# Side-chain swaps in a nanobody against D-Tyr-tRNAtyr deacylase

The target is bacterial D-Tyr-tRNAtyr deacylase.

Target sequence: MRAVIQRVAKAQVLVDGQVVSRISKGLLVLIGIGINDTIDTADYLVKKIVDLRIFEDSAGKMNLSIKDINGELLLVI

Starting nanobody, numbered sequentially along the chain: DVQLVESGGGLVQPGGSLRLSCAASGFTLSTYLIGWFRQAPGKEREFIGAIYESLDLRYYADSEQGRFTISRDNSKNTLYLQMNSLRPEDTAVYYCAKGHRYSLAPRRPENYNYWGQGTLVTVSS

The two are predicted to dock like this:
Amino acid sequence: MRAVIQRVAKAQVLVDGQVVSRISKGLLVLIGIGINDTIDTADYLVKKIVDLRIFEDSAGKMNLSIKDINGELLLVI
Amino acid sequence: DVQLVESGGGLVQPGGSLRLSCAASGFTLSTYLIGWFRQAPGKEREFIGAIYESLDLRYYADSEQGRFTISRDNSKNTLYLQMNSLRPEDTAVYYCAKGHRYSLAPRRPENYNYWGQGTLVTVSS
Repeated sequence: MRAVIQRVAKAQVLVDGQVVSRISKGLLVLIGIGINDTIDTADYLVKKIVDLRIFEDSAGKMNLSIKDINGELLLVI
Repeated sequence: DVQLVESGGGLVQPGGSLRLSCAASGFTLSTYLIGWFRQAPGKEREFIGAIYESLDLRYYADSEQGRFTISRDNSKNTLYLQMNSLRPEDTAVYYCAKGHRYSLAPRRPENYNYWGQGTLVTVSS
């Protein structure tokens, strides 16, 4: 299982021209699923992603997670 | 079949407390984003808070931090909304809602695919 993670100010997913999911500030996550991946594998990876310290604090250091900024996560599989 | 049934609404005095319940069937609460919303007459549905238990994620609306707490009872597949220090402006129909698997976008109603019928909370003297 592989993930591509991008910080965003906003993002959305459209199906047939309709918005089916939308977020404000947070993360856009693209996940590649292999044939041997399970629900437990995906849950583990998402838990690691939400704890990543990839947002800047007031001193400009990457010390904050998406939880710390009260951000949203848009997951695309 | 997926169902969500809210209960515990009623008439309460300003400053009082209520605990709402969201009983789930057809799925396990802990593996989905579950949100609480409310809708006052003439207004859009307003986000209150959400939980994704298995991912240790909790969200609360900025205006409601400290007054409302989401909890759950795993043995009953039930989510609770504890509401304290209630005010007349908290009068609304309260809904719980279930997101799609791996949906982690709690604040917008369009990100939820199943909704309960709602329970009315009236805060009035």

All structures and outcomes are computed, not measured, with each effect judged by comparing predicted interfaces.

## Y102F

The first candidate makes the CDR3 swap Y102F, and the calculation rates it about level with the start. The tyrosine hydrogen-bonds to the backbone of target I39 and rests against A42, D43 and L75. Phenylalanine gives up that bond but adds packing against I39 and V46, so the hydroxyl appears dispensable. The starting design is retained.

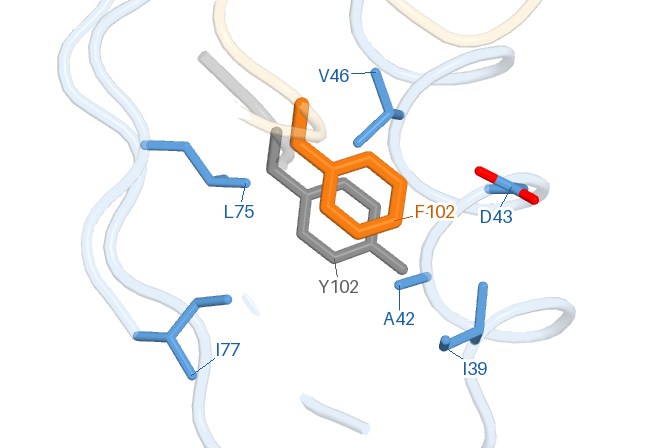
Y102F, with the old side chain in gray, the new in orange, and target I39, A42, D43, V46 and L75 in blue. The close-ups each come from a single predicted structure, whose polar contacts are dashed; a bond that most other predictions lack is treated as absent in the text.

## N111E

Swapping in N111E, also in CDR3, leaves predicted binding essentially unchanged. Asparagine hydrogen-bonds to S21 and the backbone of R22 on a target strand. Glutamate keeps only the S21 bond, and its charge brings no evident benefit despite the nearby arginine. The binder keeps N111.

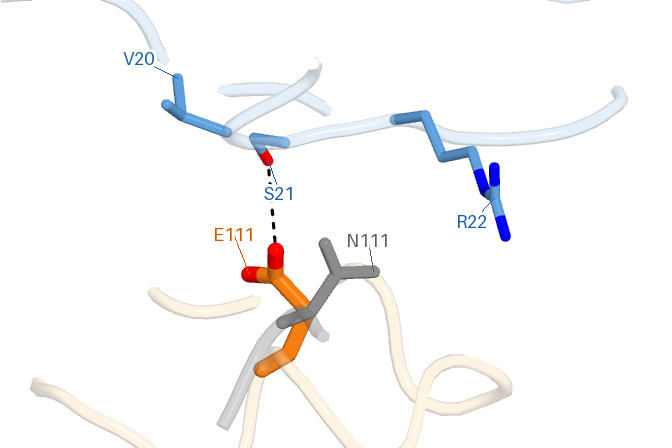
N111E beside target V20, S21 and R22.

## L57K

The CDR2 swap L57K is disfavored by the calculation. Leucine lies against target V50 and K67, while the lysine cannot be placed reliably. A positive charge plausibly suits neither a hydrophobic valine nor another lysine, though that is only an inference. L57 stays.

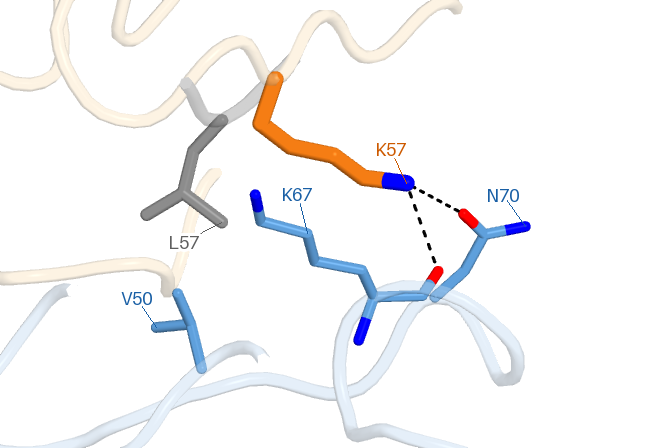
L57K with target V50, K67 and N70.

## L55Y and Y102L

With L55Y in CDR2 and Y102L in CDR3, the nanobody is expected to be a stronger binder. Binder L55 touches V46 and K47 on a target helix. Tyrosine keeps those contacts and reaches D43, packing against it and forming a hydrogen bond, while its backbone bonds to target K67.

At binder position 102, leucine loses the bond to the target I39 backbone and the A42 contact, settling against I39, D43 and L75. Binder L104 also picks up target V46. This comparison cannot divide the credit between the swaps, and both are carried forward.

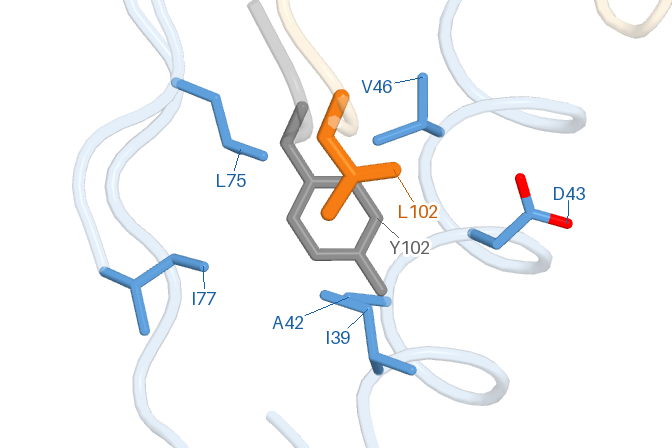
Y102L among target I39, A42, D43, V46 and L75.

## Y55K

Y55K makes the design less likely to bind, by the model, than the best design so far. Lysine forms a salt bridge with target D51, bonds to the K47 backbone and touches K47 and V50. However, it abandons the tyrosine's contacts with D43, V46 and K67. The new charge pair apparently cannot replace a ring lying along the helix, and Y55 remains.

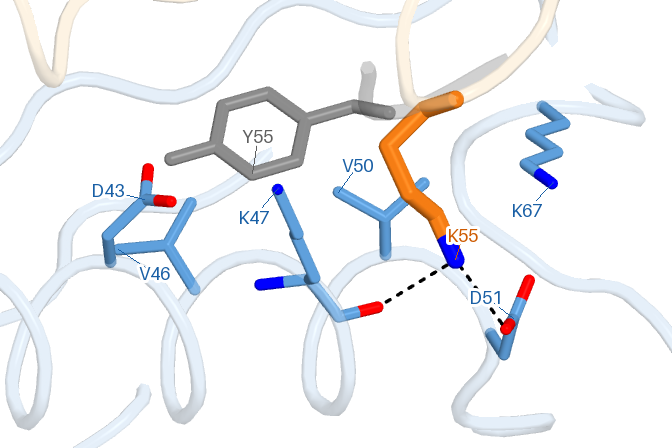
Y55K with target D43, V46, K47, V50, D51 and K67.

## Y55K and N111D

Pairing Y55K with N111D gives a candidate expected to be a far weaker binder. Before the swaps, binder Y55 engages the target helix and N111 bonds to the backbone of target R22. Neither replacement has a dependable modelled position.

The setback exceeds that of Y55K alone, suggesting that aspartate adds harm, perhaps because it lacks both asparagine's hydrogen-bond donor and glutamate's reach. Neither swap is kept.

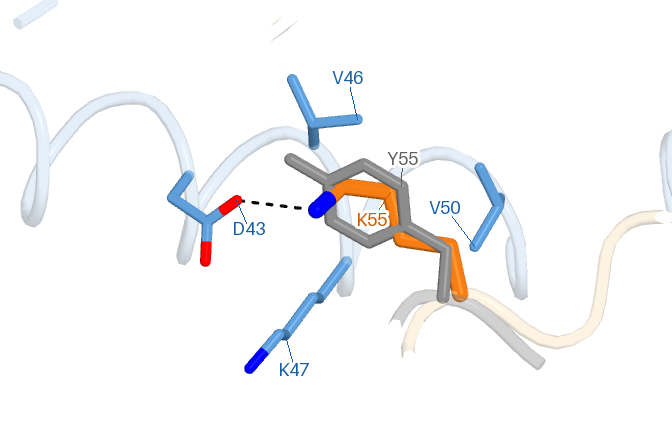
Y55K near target D43, V46, K47 and V50.

## L104V

The CDR3 swap L104V is favored by the calculation. Both residues touch target L73 and make a backbone-to-backbone hydrogen bond with it. Valine loses contact with target V46, but binder Y59 now touches target G71, and binder L102 reaches target A42. A shorter, beta-branched side chain may suit this strand-like pairing and let its neighbors settle closer. V104 joins the best design so far.

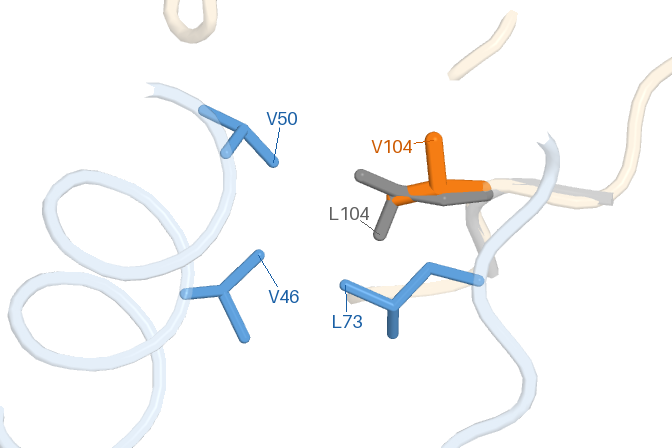
L104V with target V46, V50 and L73.

## Y55L

Restoring the original residue through Y55L yields a weaker binder in the prediction. Leucine retains contact with target K47 and the backbone bond to K67, but loses D43 and V46. Binder D56 also loses a salt bridge to target K67, although binder L102 gains contact with V46. This single swap isolates the value of tyrosine, which probably comes from its broad ring and its reach to D43. Y55 is kept.

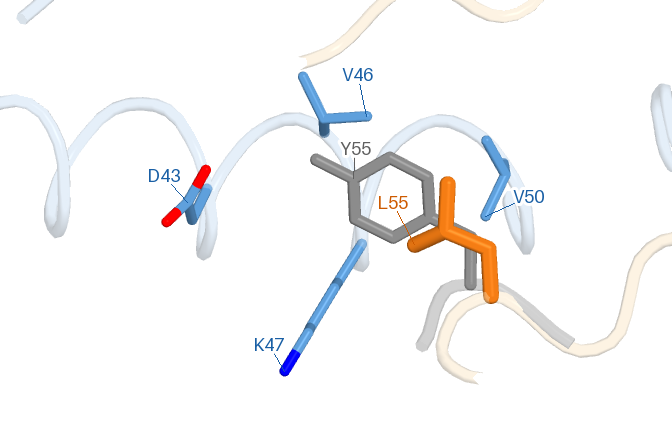
Y55L alongside target D43, V46, K47 and V50.

## P106H

With P106H in CDR3, the model finds binding less likely. Histidine sits against target E72, as proline does, and adds a backbone hydrogen bond to it. Elsewhere, binder D56 loses its salt bridge to target K67, and binder Y59 stops packing against target G71. The bulky ring may disturb the neighboring loop enough to outweigh the new bond. The swap is dropped.

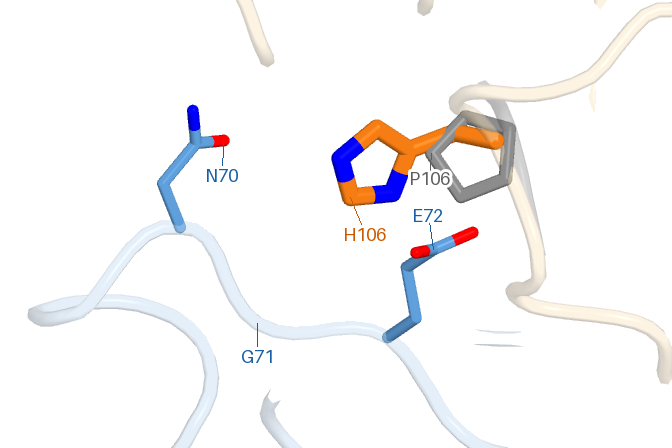
P106H next to target N70, G71 and E72.

## R58N and R101N

The next candidate combines R58N in CDR2 with R101N in CDR3, and the calculation disfavors it. Binder position 58 only grazes target N70 with either residue. Binder R101 lies against target I39, which the shorter asparagine scarcely reaches. That lost packing is a plausible cause, but neither swap is tested alone. Both arginines stay.

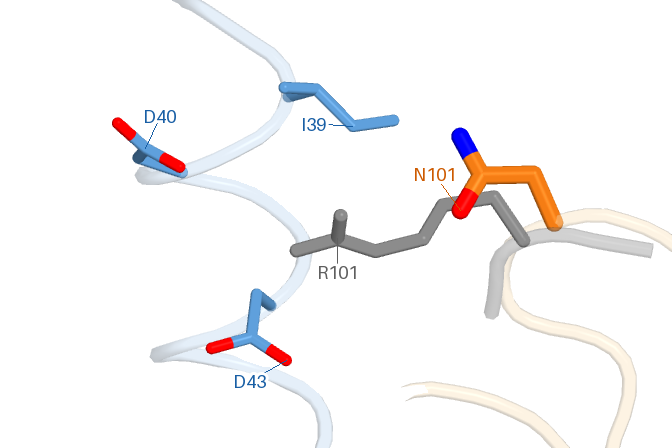
R101N with target I39, D40 and D43.

## S54I and N111I

Together, S54I in CDR2 and N111I make binding far less likely, by the model. Binder S54 just brushes target K47, whereas isoleucine leans on D43. Binder I111 has no polar side chain to bond with target S21 or the R22 backbone, and finds no lasting contact.

Binder L102 also loses target D43, and binder R107 loses its backbone bond to target E72. Crowding at the helix and detachment from the strand could both contribute. The pair is discarded.

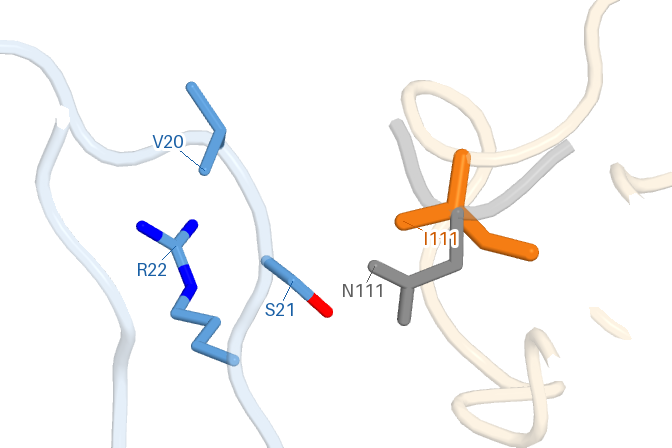
N111I beside target V20, S21 and R22.

## Y59N and R107T

Y59N in CDR2 with R107T in CDR3 is heavily disfavored by the calculation. Binder N59 preserves the bond to the target G71 backbone, but trades the tyrosine's packing against N70 and G71 for a hydrogen bond to N70. Binder T107 still touches and hydrogen-bonds to target E72, yet lacks the arginine's salt bridge and its bond to the N70 backbone. These small polar residues may together cover the loop too thinly, and neither is adopted.

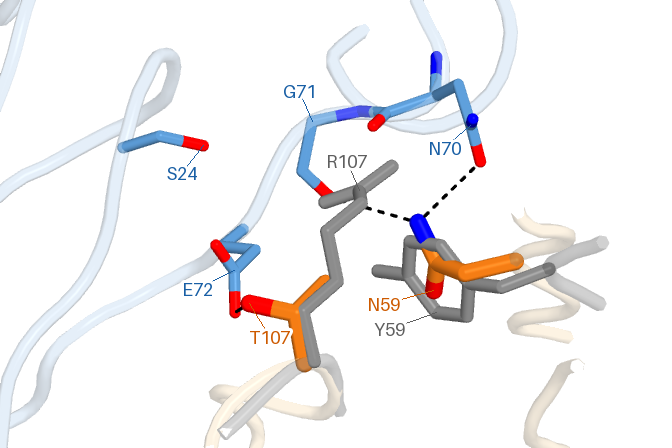
R107T and Y59N with target S24, N70, G71 and E72.

## R101L and L102Y

A candidate carrying R101L and L102Y is expected to bind much more weakly. Binder position 101 loses its hold on target I39. Binder position 102 leaves the patch formed by target I39, A42, D43 and L75 and touches I77 instead. Tyrosine occupies that patch in the starting design, so its displacement probably reflects the changed neighbors more than size alone. R101 and L102 remain.

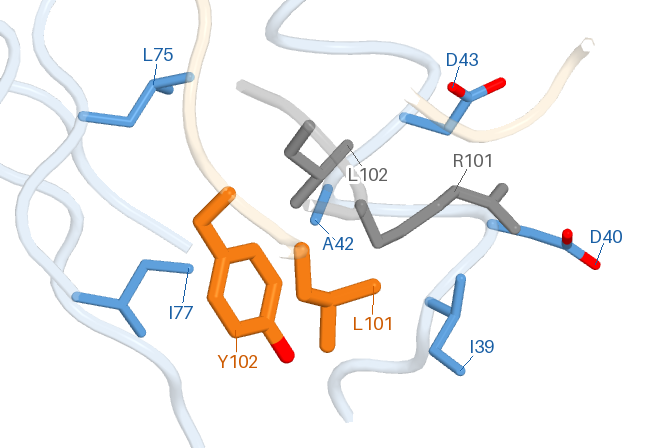
L102Y and R101L among target I39, A42, D43, L75 and I77.

## P106A and R107Y

P106A with R107Y is neither favored nor disfavored by the calculation. Alanine exchanges proline's packing against target E72 for a backbone hydrogen bond. Binder Y107 loses the salt bridge but keeps the arginine's other contacts with E72 and its bond to the target N70 backbone. Reach may therefore matter more than charge at 107, unless alanine is offsetting a loss. The best design so far is unchanged.

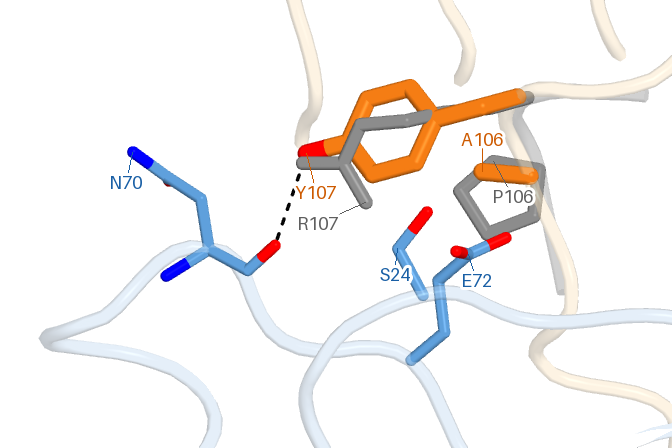
R107Y and P106A near target S24, N70 and E72.

## R108Y

The CDR3 swap R108Y makes the nanobody more likely to bind, by the model. Arginine places its positive charge close to target R22. Tyrosine instead lies against R22 and I23 and hydrogen-bonds to S24. Replacing repulsion with a fitting neutral surface probably explains the gain, which comes even though binder D56 loses its salt bridge to target K67. Y108 is carried forward.

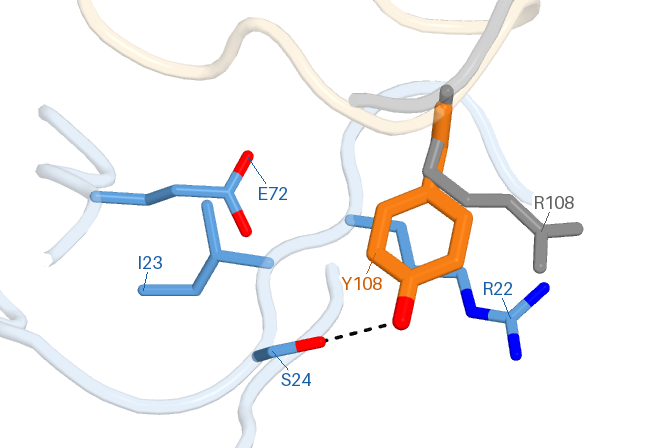
R108Y with target R22, I23, S24 and E72.

## Y59L and P106V

Combining Y59L and P106V produces what is expected to be a stronger binder. Binder L59 still touches target N70 but gives up the bond to the G71 backbone. Binder V106 keeps proline's packing against target E72 and adds a backbone bond, plausibly through the amide hydrogen that proline lacks.

Hydrogen bonds also appear from the binder D56 backbone to target K67, between the backbones of binder A105 and target L73, and from binder N111 to target S21. The loops may be seating better overall, though neither swap can be credited alone. Both are kept.

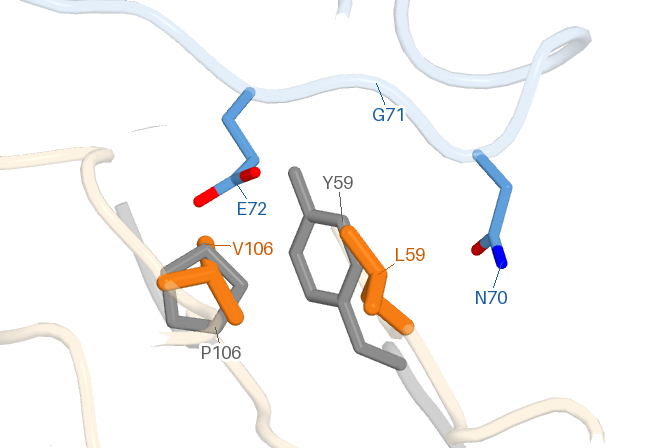
Y59L and P106V beside target N70, G71 and E72.

## The resulting design

This last candidate is the best overall, and the calculation favors it over the start by a wide margin, with a confidently predicted interface. It carries L55Y, Y59L, Y102L, L104V, P106V and R108Y.

Final sequence: DVQLVESGGGLVQPGGSLRLSCAASGFTLSTYLIGWFRQAPGKEREFIGAIYESYDLRLYADSEQGRFTISRDNSKNTLYLQMNSLRPEDTAVYYCAKGHRLSVAVRYPENYNYWGQGTLVTVSS

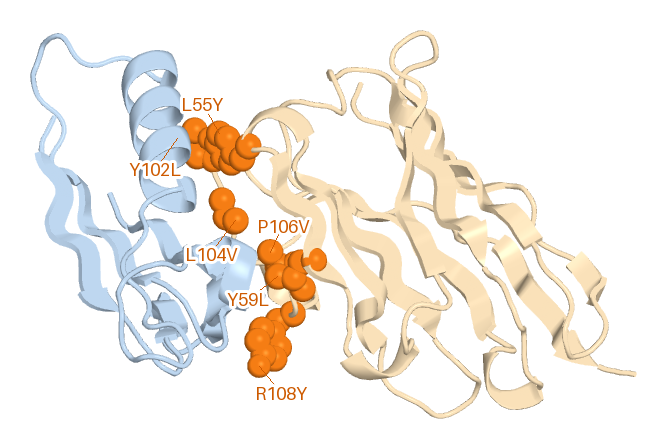
The whole final complex, with the target in pale blue, the binder in pale orange and side chains that differ from the start as orange spheres.

## What this target wants from a binder

Along the target's helices, the predictions favor tyrosine at binder position 55, spanning target D43, V46 and K47. Leucine suits 57, and a hydrophobic residue at 102 fills the patch around target I39 and L75. Binder R101 flanks that patch and ends up in a salt bridge with target D43.

At the target strand holding E72 and L73, the favored design relies on backbone hydrogen bonds from binder positions 104 to 107. Valine is preferred to leucine at 104, while valine at 106 is supported only together with leucine at 59. Position 107 appears to need a side chain long enough to bond with the target N70 backbone. Around target S21 to S24, the model favors neutral tyrosine at binder 108 and seems to prefer a hydrogen-bonding residue such as asparagine at 111.

The predictions argue against lysine at binder 55 or 57, leucine at 55, histidine at 106 and a positive charge facing target R22. Shortening R101 or R107, or placing aspartate or isoleucine at 111, also looks risky, although that evidence comes from paired swaps.